# A nanobody interface with a PAAR domain

A surface rich in threonine, glycine, alanine and proline poses a chemical problem: it offers few long side chains to grip. The site considered here, on a PAAR domain-containing protein from Pseudomonadota, mixes such residues with valines and scattered charges on loops and strands. A binder has to pack against this surface while compensating the polar groups it shields from water.

Target sequence: MATRYYITLGASTTAGGTVTSASSLLALDGVKVALEGDQVSCPVCGTTGIIGLDGPRLPARHDGRQYALDGDLCLCRCDPPPRLVAVQHLCGQ

Starting nanobody (VHH): QVQLVESGGGLVQAGGSLRLSCAASGFTFRIISMHWYRQAPGKEREWVAAIITRNGSTHYADSVKGRFTISRDNAKNTVYLQMNSLKPEDTAVYYCNVITEPGTYRYEHYWGQGTQVTVSS

Here is the predicted structure of the unmutated complex.
Amino acid sequence: MATRYYITLGASTTAGGTVTSASSLLALDGVKVALEGDQVSCPVCGTTGIIGLDGPRLPARHDGRQYALDGDLCLCRCDPPPRLVAVQHLCGQ
Amino acid sequence: QVQLVESGGGLVQAGGSLRLSCAASGFTFRIISMHWYRQAPGKEREWVAAIITRNGSTHYADSVKGRFTISRDNAKNTVYLQMNSLKPEDTAVYYCNVITEPGTYRYEHYWGQGTQVTVSS
């Protein structure tokens, strides 16, 4: 199984969006890892979306929410939803 | 070897125009989207414009809408940013960004080195 890297605060989407919140306690080089339900801006549709999960992952959780990974969804008004793009390749699942 | 080479930056007076180019080479994976970002000194990098490969749609930040046009030459794998009615607040280093999908649930960024745009008042 190829590694799926963690999404951190400030990561972008395939539509130029940005992860604007990160609610976990895990940090990579001082940058927090995001969870499902964290906020993502989307400039294409002009809305703030949330992180939706897609694809296989390990069952790790923080406060009942799973960690956001490369290729997860920006659930904004775009159809299809943009995908999150990891900016670090040190840590993942 | 993947390369993104920006060109076309320079010094221009307010109200003027510039055309930026980003030549993309060495890509073996599907390109999903191509973007322009900019970063002014002391500020966070700002998304400016995008072109989506699948359907060719173009999108712009509100601050540049109506003044900037992104376009792509598919035969040359080159993306352009036509910048008209330039303002001093457009002064920044402009970066080309390409996003690829090398695998399922795998996305990757590629960034150019940037080209300086300076708009004098």
């Amino acid at each position: 199984m190829a590694t799926r890297y963690y999404i951190t605060l400030g990561a972008s989407t395939t539509a130029g969006g940005t992860v604007t919140s990160a609610s976990s306690l895990l940090a990579l080089d001082g940058v927090k890892v995001a969870l499902e339900g964290d906020q993502v801006s989307c400039p294409v549709c002009g809305t703030t979306g949330i992180i939706g999960l897609d694809g296989p992952r390990l069952p790790a959780r923080h406060d009942g929410r799973q960690y956001a990974l490369d290729g997860d969804l920006c659930l904004c008004r775009c159809d299809p939803p943009p995908r999150l793009v990891a900016v670090q390749h040190l840590c993942g699942q | 070897q993947v390369q993104l080479v920006e060109s076309g930056g320079g010094l221009v007076q307010a109200g003027g125009s510039l055309r930026l180019s980003c030549a993309a080479s060495g890509f073996t994976f599907r390109i999903i989207s191509m973007h322009w970002y900019r970063q002014a000194p002391g500020k966070e990098r700002e998304w400016v414009a995008a072109i989506i490969t699948r359907n060719g749609s173009t999108h712009y930040a509100d601050s540049v809408k109506g003044r900037f046009t992104i376009s792509r030459d598919n035969a040359k794998n080159t993306v352009y940013l036509q910048m008209n009615s330039l303002k001093p607040e457009d002064t920044a280093v402009y970066y080309c960004n390409v996003i690829t999908e090398p695998g399922t649930y795998r996305y990757e960024h590629y960034w150019g080195q940037g080209t300086q745009v300076t708009v004098s008042s």

All structures and binding effects described here are computed predictions, however plausible they look, and none has been measured. Residues are numbered sequentially along each chain, without an antibody numbering scheme.

In the starting model, the nanobody's CDR1 meets the target's Thr14 and Ala15, while framework Trp47 and His59 of CDR2 lie against the target's Pro43 and Val44, respectively. CDR3 reaches from Thr14 and Val85 across to the target loop containing Asp54. Each trial makes a substitution in the parent sequence, meaning the best design so far, and only an improved variant replaces that parent.

## CDR1 and CDR2 beside the target's Thr14

Trial 1 makes I32V in CDR1. The variant's predicted affinity for the target is much higher than that of the parent sequence. Isoleucine rests against the target's Thr14, and valine does the same. Both are hydrophobic and branched at the beta carbon, but valine is shorter by one carbon, so it may fit beside the threonine with less crowding. The unchanged contact cannot by itself explain so large a gain. Val32 is carried forward.

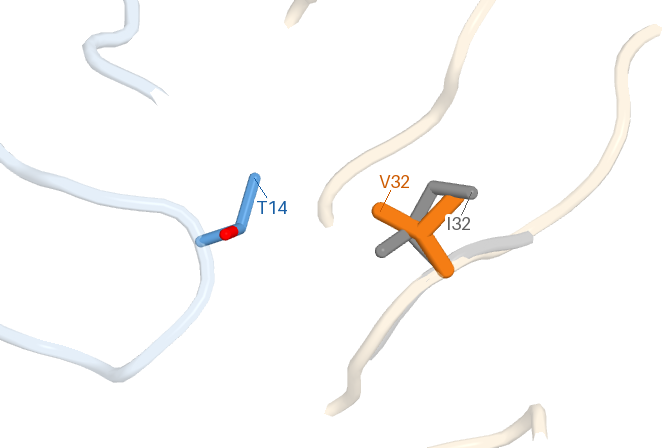
I32V beside the target's Thr14, with the old side chain in gray, the new one in orange and target residues in blue. The close-ups each come from a single predicted structure, whose polar contacts are dashed; only those that persist from model to model count as bonds in the text.

Trial 2 makes I52Y in CDR2. Versus the parent sequence, this variant is predicted to be the weaker binder. The isoleucine only grazes the target's Thr14, whereas the tyrosine lies against Ala15, and the binder's Trp47 picks up a contact with the target's Val44. These additions do not account for the decline, though a bulky ring may carry a cost in fit that offsets them. Ile52 stays.

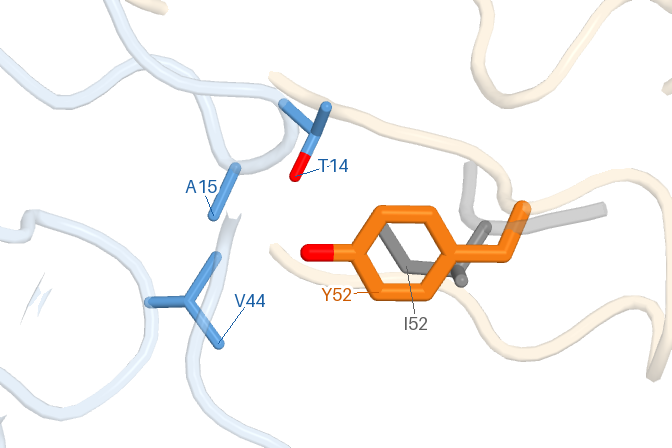
I52Y with the target's Thr14, Ala15 and Val44.

## CDR3 and CDR1 along the target's loops

Trial 3 makes Y107K in CDR3. The computed affinity falls far short of the parent's. Tyr107 nestles among the target's Thr14, Gly71, Arg83 and Val85, and its backbone forms a hydrogen bond with Asp70. With lysine, the complex cannot be modelled reliably. A flexible, charged chain is probably a poor stand-in for a flat ring here, particularly near the positive Arg83. The parent keeps Tyr107.

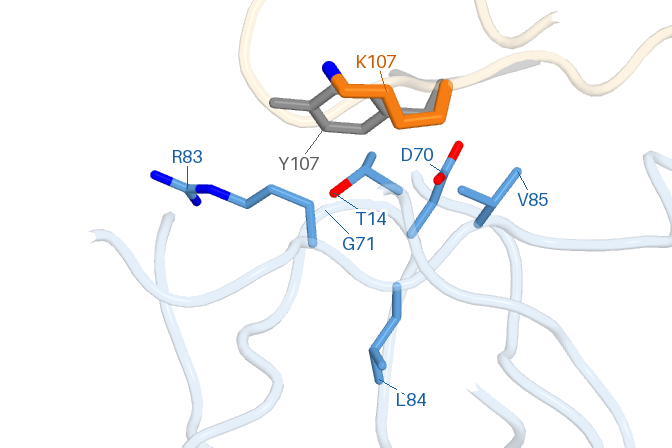
Y107K laid onto the parent's pose, with the target's Thr14, Asp70, Gly71, Arg83, Leu84 and Val85.

Trial 4 makes S33T in CDR1. The variant's affinity appears much lower than the parent's in the prediction. Ser33 forms a hydrogen bond with the backbone of the target's Thr14, but the threonine variant has no dependable binding geometry. Since threonine keeps the hydroxyl and adds only a methyl group, the result suggests very little spare room this close to the target's main chain. Serine is retained.

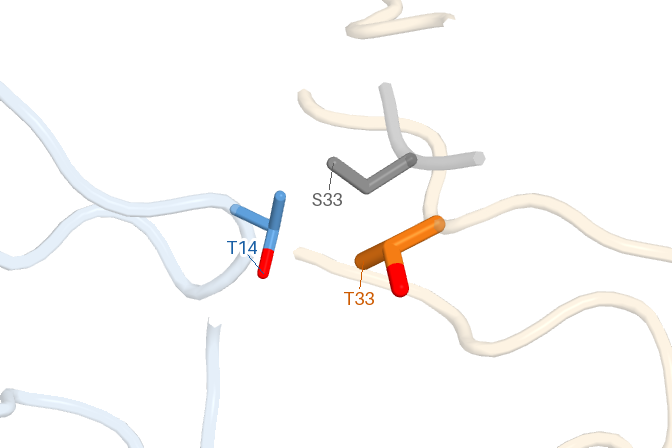
S33T next to the target's Thr14.

Trial 5 makes R106W in CDR3. Against the parent, this variant is expected to bind more weakly. Arg106 lies against the target's Tyr5, while tryptophan gives up that contact and merely brushes Asp70. Arginine can lay its long chain and flat, charged tip along an aromatic ring, and the more rigid indole may be unable to reach the same place. Arg106 remains.

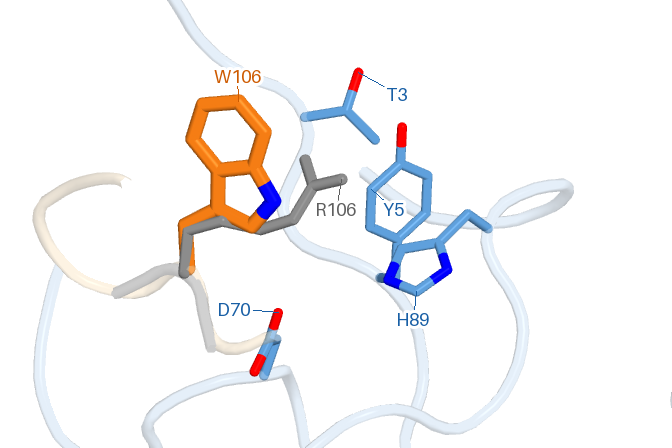
R106W with the target's Thr3, Tyr5, Asp70 and His89.

Trial 6 makes S33Y in CDR1. The predicted affinity trails the parent's by a wide margin. Tyrosine touches the target's Thr14 but does not reproduce serine's hydrogen bond to its backbone. The changes spread to CDR3: the binder's Arg106 gains a hydrogen bond to the backbone of the target's Thr3, but Ile99 loses the target's Val85, and the backbone of Tyr107 loses its bond to the target's Asp70. The large ring seems to disturb how the neighboring loop sits, and it is not kept.

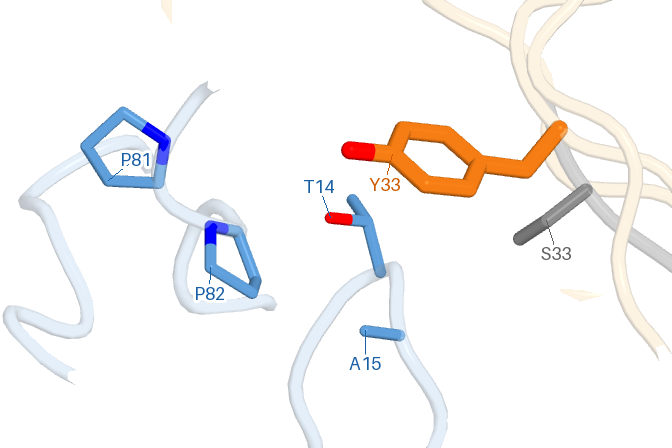
S33Y with the target's Thr14, Ala15, Pro81 and Pro82.

Trial 7 makes S33N at the same position. Modelled affinity is much lower than that of the parent sequence. Asparagine forms a hydrogen bond with the backbone of the target's Thr14, just as serine does, so the contacts do not explain the drop. Like threonine and tyrosine, however, it is larger than serine, which suggests that this bond pays off only when a very small side chain makes it. Ser33 stays.

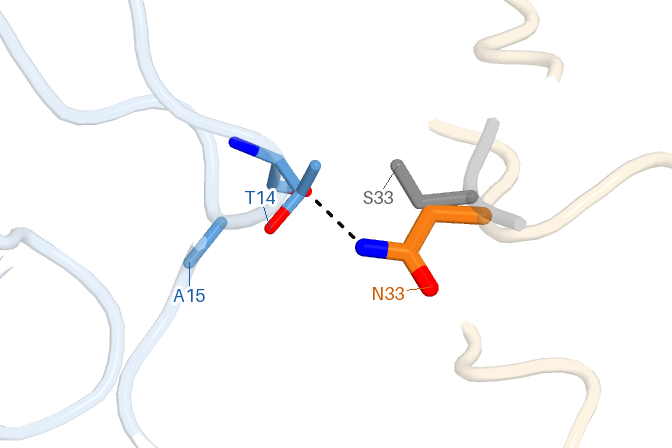
S33N with the target's Thr14 and Ala15.

Trial 8 makes Y107D in CDR3. Versus the parent, the variant is predicted to be a far weaker binder. Tyrosine's packing from the target's Thr14 to Val85 gives way to a complex with no trustworthy placement. Aspartate might seem a natural partner for the target's Arg83, but it is short, costly to remove from water and potentially repelled by the target's Asp70. Neither charge appears to replace the ring, and Tyr107 is kept.

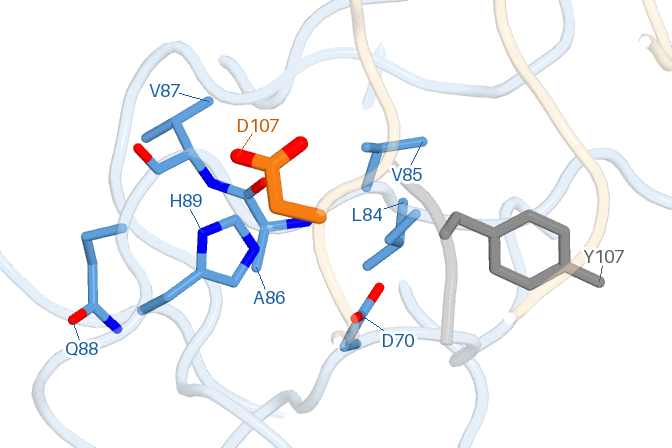
Y107D laid onto the parent's pose, with the target's Asp70, Leu84, Val85, Ala86, Val87, Gln88 and His89.

## The surface around the target's Thr14 and Val85

Trial 9 makes I99K in CDR3. The affinity expected with lysine is far below the parent's. Ile99 bridges the target's Thr14 and Val85, offering a hydrocarbon surface that suits their methyl groups. The lysine variant yields no reliable model of the complex. A likely reason is that it brings a charge into a sheltered, largely nonpolar spot. Ile99 remains.

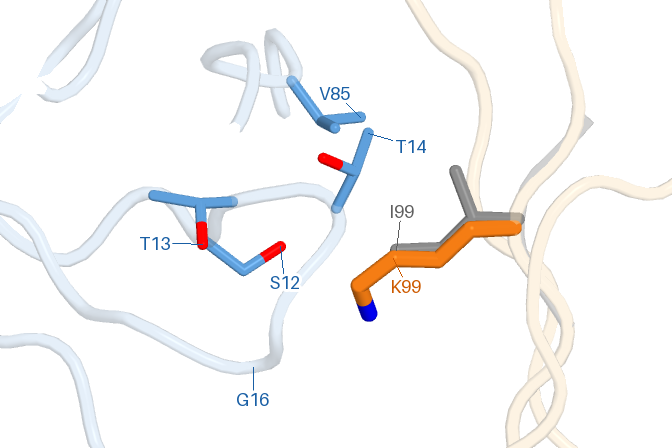
I99K laid onto the parent's pose, with the target's Ser12, Thr13, Thr14, Gly16 and Val85.

Trial 10 makes V32R in CDR1. Compared with the parent, this variant has much lower predicted affinity. Valine sits against the target's Thr14, while the arginine variant's position on the target is uncertain. If even isoleucine is larger than ideal here, a long, charged side chain is presumably harder still to accommodate. Val32 stays.

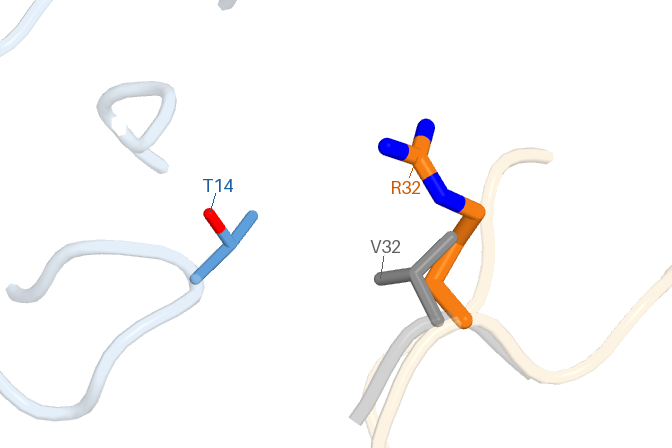
V32R beside the target's Thr14.

Trial 11 makes Y107V in CDR3. The variant is modelled as a much weaker binder than the parent. Of tyrosine's partners on the target, valine keeps only Arg83, and the nanobody moves to a different position. Its framework residues Tyr37, Glu44 and Trp47 now touch the target's His89, Leu90 and Val87, respectively. Meanwhile, the binder's Ser33 and His35 lose their hydrogen bonds to the target's Thr14 backbone, and His35 leaves Ala15. A small hydrophobic group seems insufficient to hold the original arrangement, so the parent is unchanged.

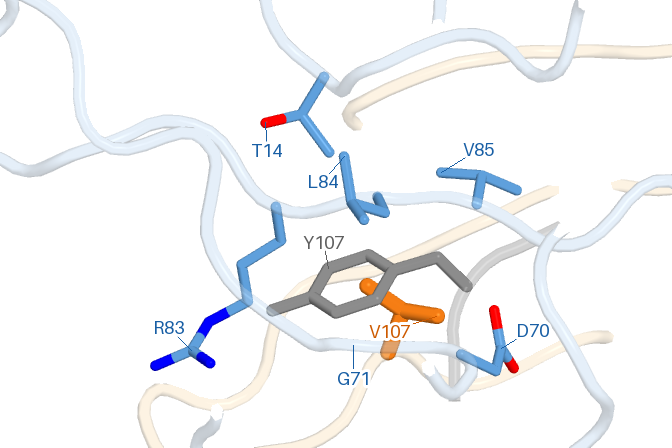
Y107V with the target's Thr14, Asp70, Gly71, Arg83, Leu84 and Val85.

Trial 12 makes V32G in CDR1. Its computed affinity lags far behind the parent's. Valine's contact with the target's Thr14 disappears, glycine finds no consistent partner, and the binder's adjacent Ser33 loses its hydrogen bond to the Thr14 backbone. Removing the side chain may both leave a gap and loosen the loop. Together with isoleucine and arginine, this points to a narrow preferred size at position 32, and valine is retained.

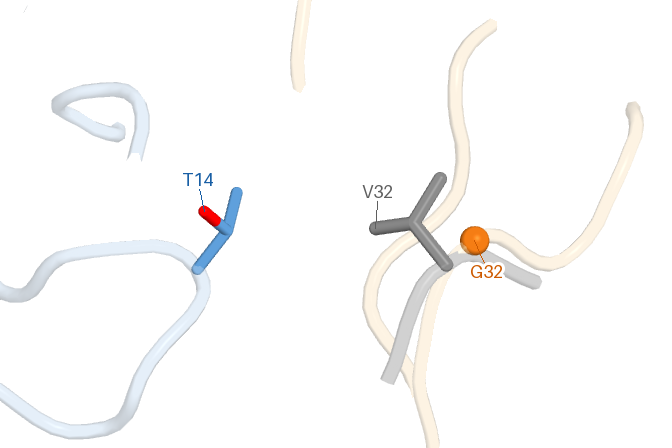
V32G beside the target's Thr14.

## The target's Ser12 strand and neighboring loops

Trial 13 makes H109E in CDR3. The variant's predicted affinity is higher than that of the parent sequence. In the parent, His109 leans on the target's Val85, and the hydrogen bond it makes to Ser12 in the starting model is absent. Glutamate trades the Val85 contact for a hydrogen bond to Ser12. A carboxylate is a good acceptor for a serine hydroxyl, which plausibly explains the gain. Glu109 joins Val32 in the parent sequence.

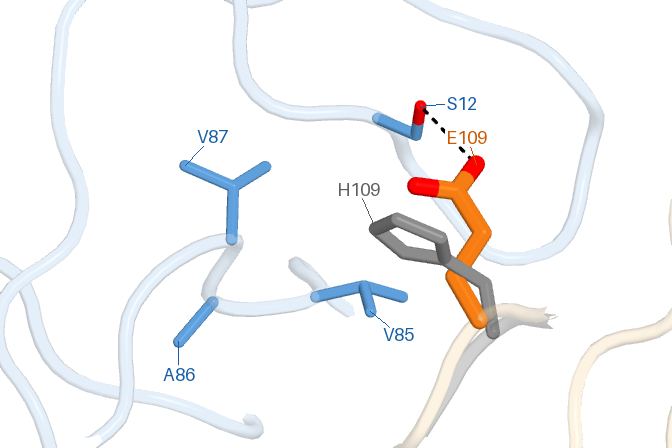
H109E with the target's Ser12, Val85, Ala86 and Val87.

Trial 14 makes Y107A in CDR3. Versus the new parent, the variant is expected to bind far more weakly. Alanine removes the ring that lies among the target's Thr14, Gly71, Arg83 and Val85, and no dependable complex emerges. Alanine has the backbone groups needed for the bond to the target's Asp70, so the loss probably traces to the missing side-chain packing. Tyr107 stays.

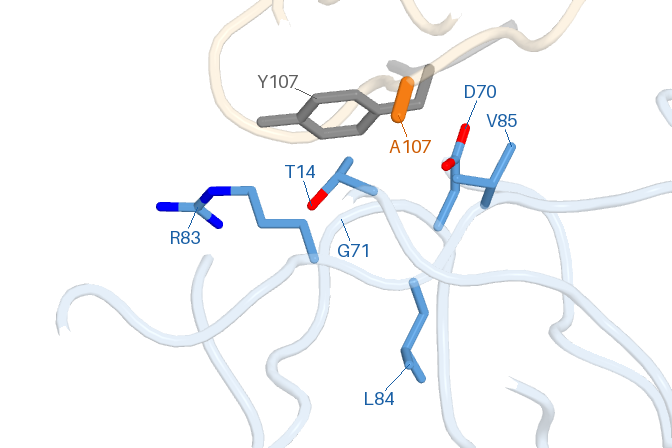
Y107A with the target's Thr14, Asp70, Gly71, Arg83, Leu84 and Val85.

Trial 15 makes S33Y in CDR1, this time alongside Glu109. The modelled affinity is far below the parent's. Tyrosine again swaps serine's hydrogen bond to the target's Thr14 backbone for simple packing on that residue. Here the binder's Arg54, in CDR2, also loses contact with the target's Pro80. The wider disturbance differs between the two backgrounds, but both fit a position with little room for bulk. Serine is kept.

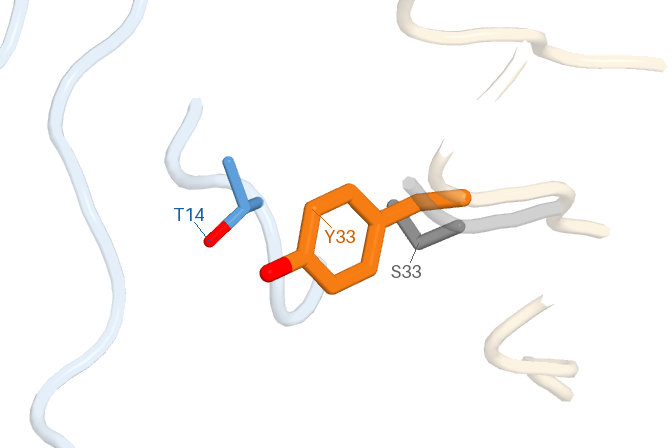
S33Y in the Glu109 background, next to the target's Thr14.

Trial 16 makes H35R in CDR1. Compared with the parent, the variant's computed affinity is much lower. His35 forms a hydrogen bond with the target's Thr14 backbone and rests on Ala15. Arginine keeps a bond to that backbone and adds bonds to Ser12 and the Thr13 backbone, but the Ala15 contact goes, as does the packing of the binder's Ile99 on Thr14. The added hydrogen bonds apparently cannot repay the lost packing and the likely cost of sheltering a charge. His35 remains.

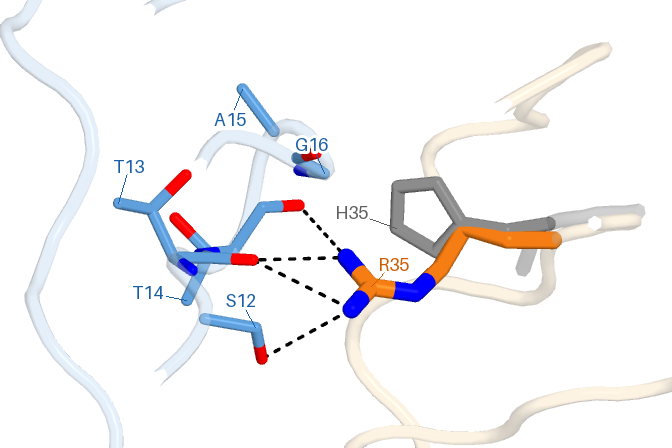
H35R with the target's Ser12, Thr13, Thr14, Ala15 and Gly16.

Trial 17 makes Y107W in CDR3. Versus the parent, this variant is predicted to be a much weaker binder. Tryptophan preserves tyrosine's packing on the target's Thr14, Gly71, Arg83 and Val85, as well as the backbone bond to Asp70. The binder's Glu109 gains a contact with Val85, but its Tyr105 loses a hydrogen bond to the target's Asp54. The larger ring may nudge CDR3 out of place, though these modest changes do not fully explain the size of the loss. Tyr107 is retained.

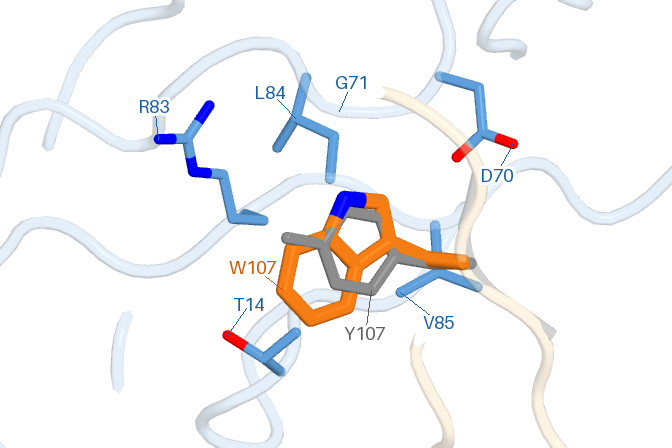
Y107W with the target's Thr14, Asp70, Gly71, Arg83, Leu84 and Val85.

## The assembled interface

The best design is I32V+H109E. Its predicted binding is far stronger than that of the starting nanobody, and its interface is modelled with confidence.

Final sequence: QVQLVESGGGLVQAGGSLRLSCAASGFTFRIVSMHWYRQAPGKEREWVAAIITRNGSTHYADSVKGRFTISRDNAKNTVYLQMNSLKPEDTAVYYCNVITEPGTYRYEEYWGQGTQVTVSS

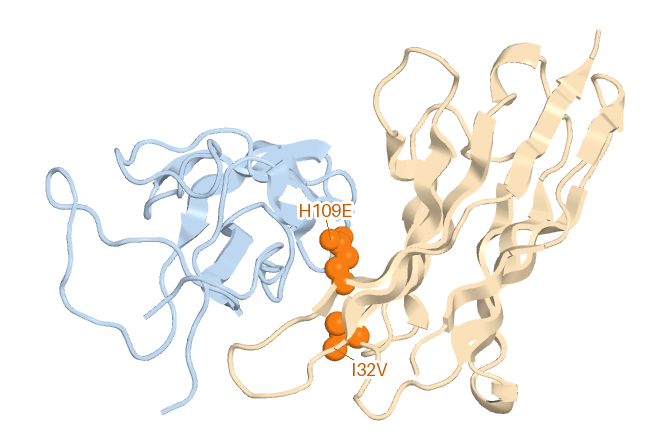
The whole final complex, with the target in pale blue, the binder in pale orange and the side chains changed by I32V+H109E as orange spheres.

The predictions favor a close fit around the target's Thr14. The binder's Ser33 and His35 bond to its backbone, and every larger residue tried at either position is disfavored, even when it preserves the bond. Position 32 prefers compact, hydrophobic valine. Val32 is not among the final model's direct contacts, so it may act partly by shaping CDR1.

In CDR3, the predictions favor hydrophobic Ile99 against the target's Thr14 and Val85, and tyrosine specifically at position 107, where charged, smaller and larger replacements all fare much worse. They also favor Arg106 against the target's Tyr5 and a glutamate at position 109 to accept a hydrogen bond from Ser12. The binder's Tyr105, Trp47, Arg54 and His59 complete the modelled interface, but no trial substitutes them.

The changes to avoid, by these predictions, are positive charge at binder positions 32, 35, 99 and 107, extra bulk at 33, 52 and 107, and removal of the side chain at 32 or the ring at 107. New contacts are a poor guide on their own: this target appears to reward side chains that fit while leaving the packing and backbone hydrogen bonds around Thr14 intact.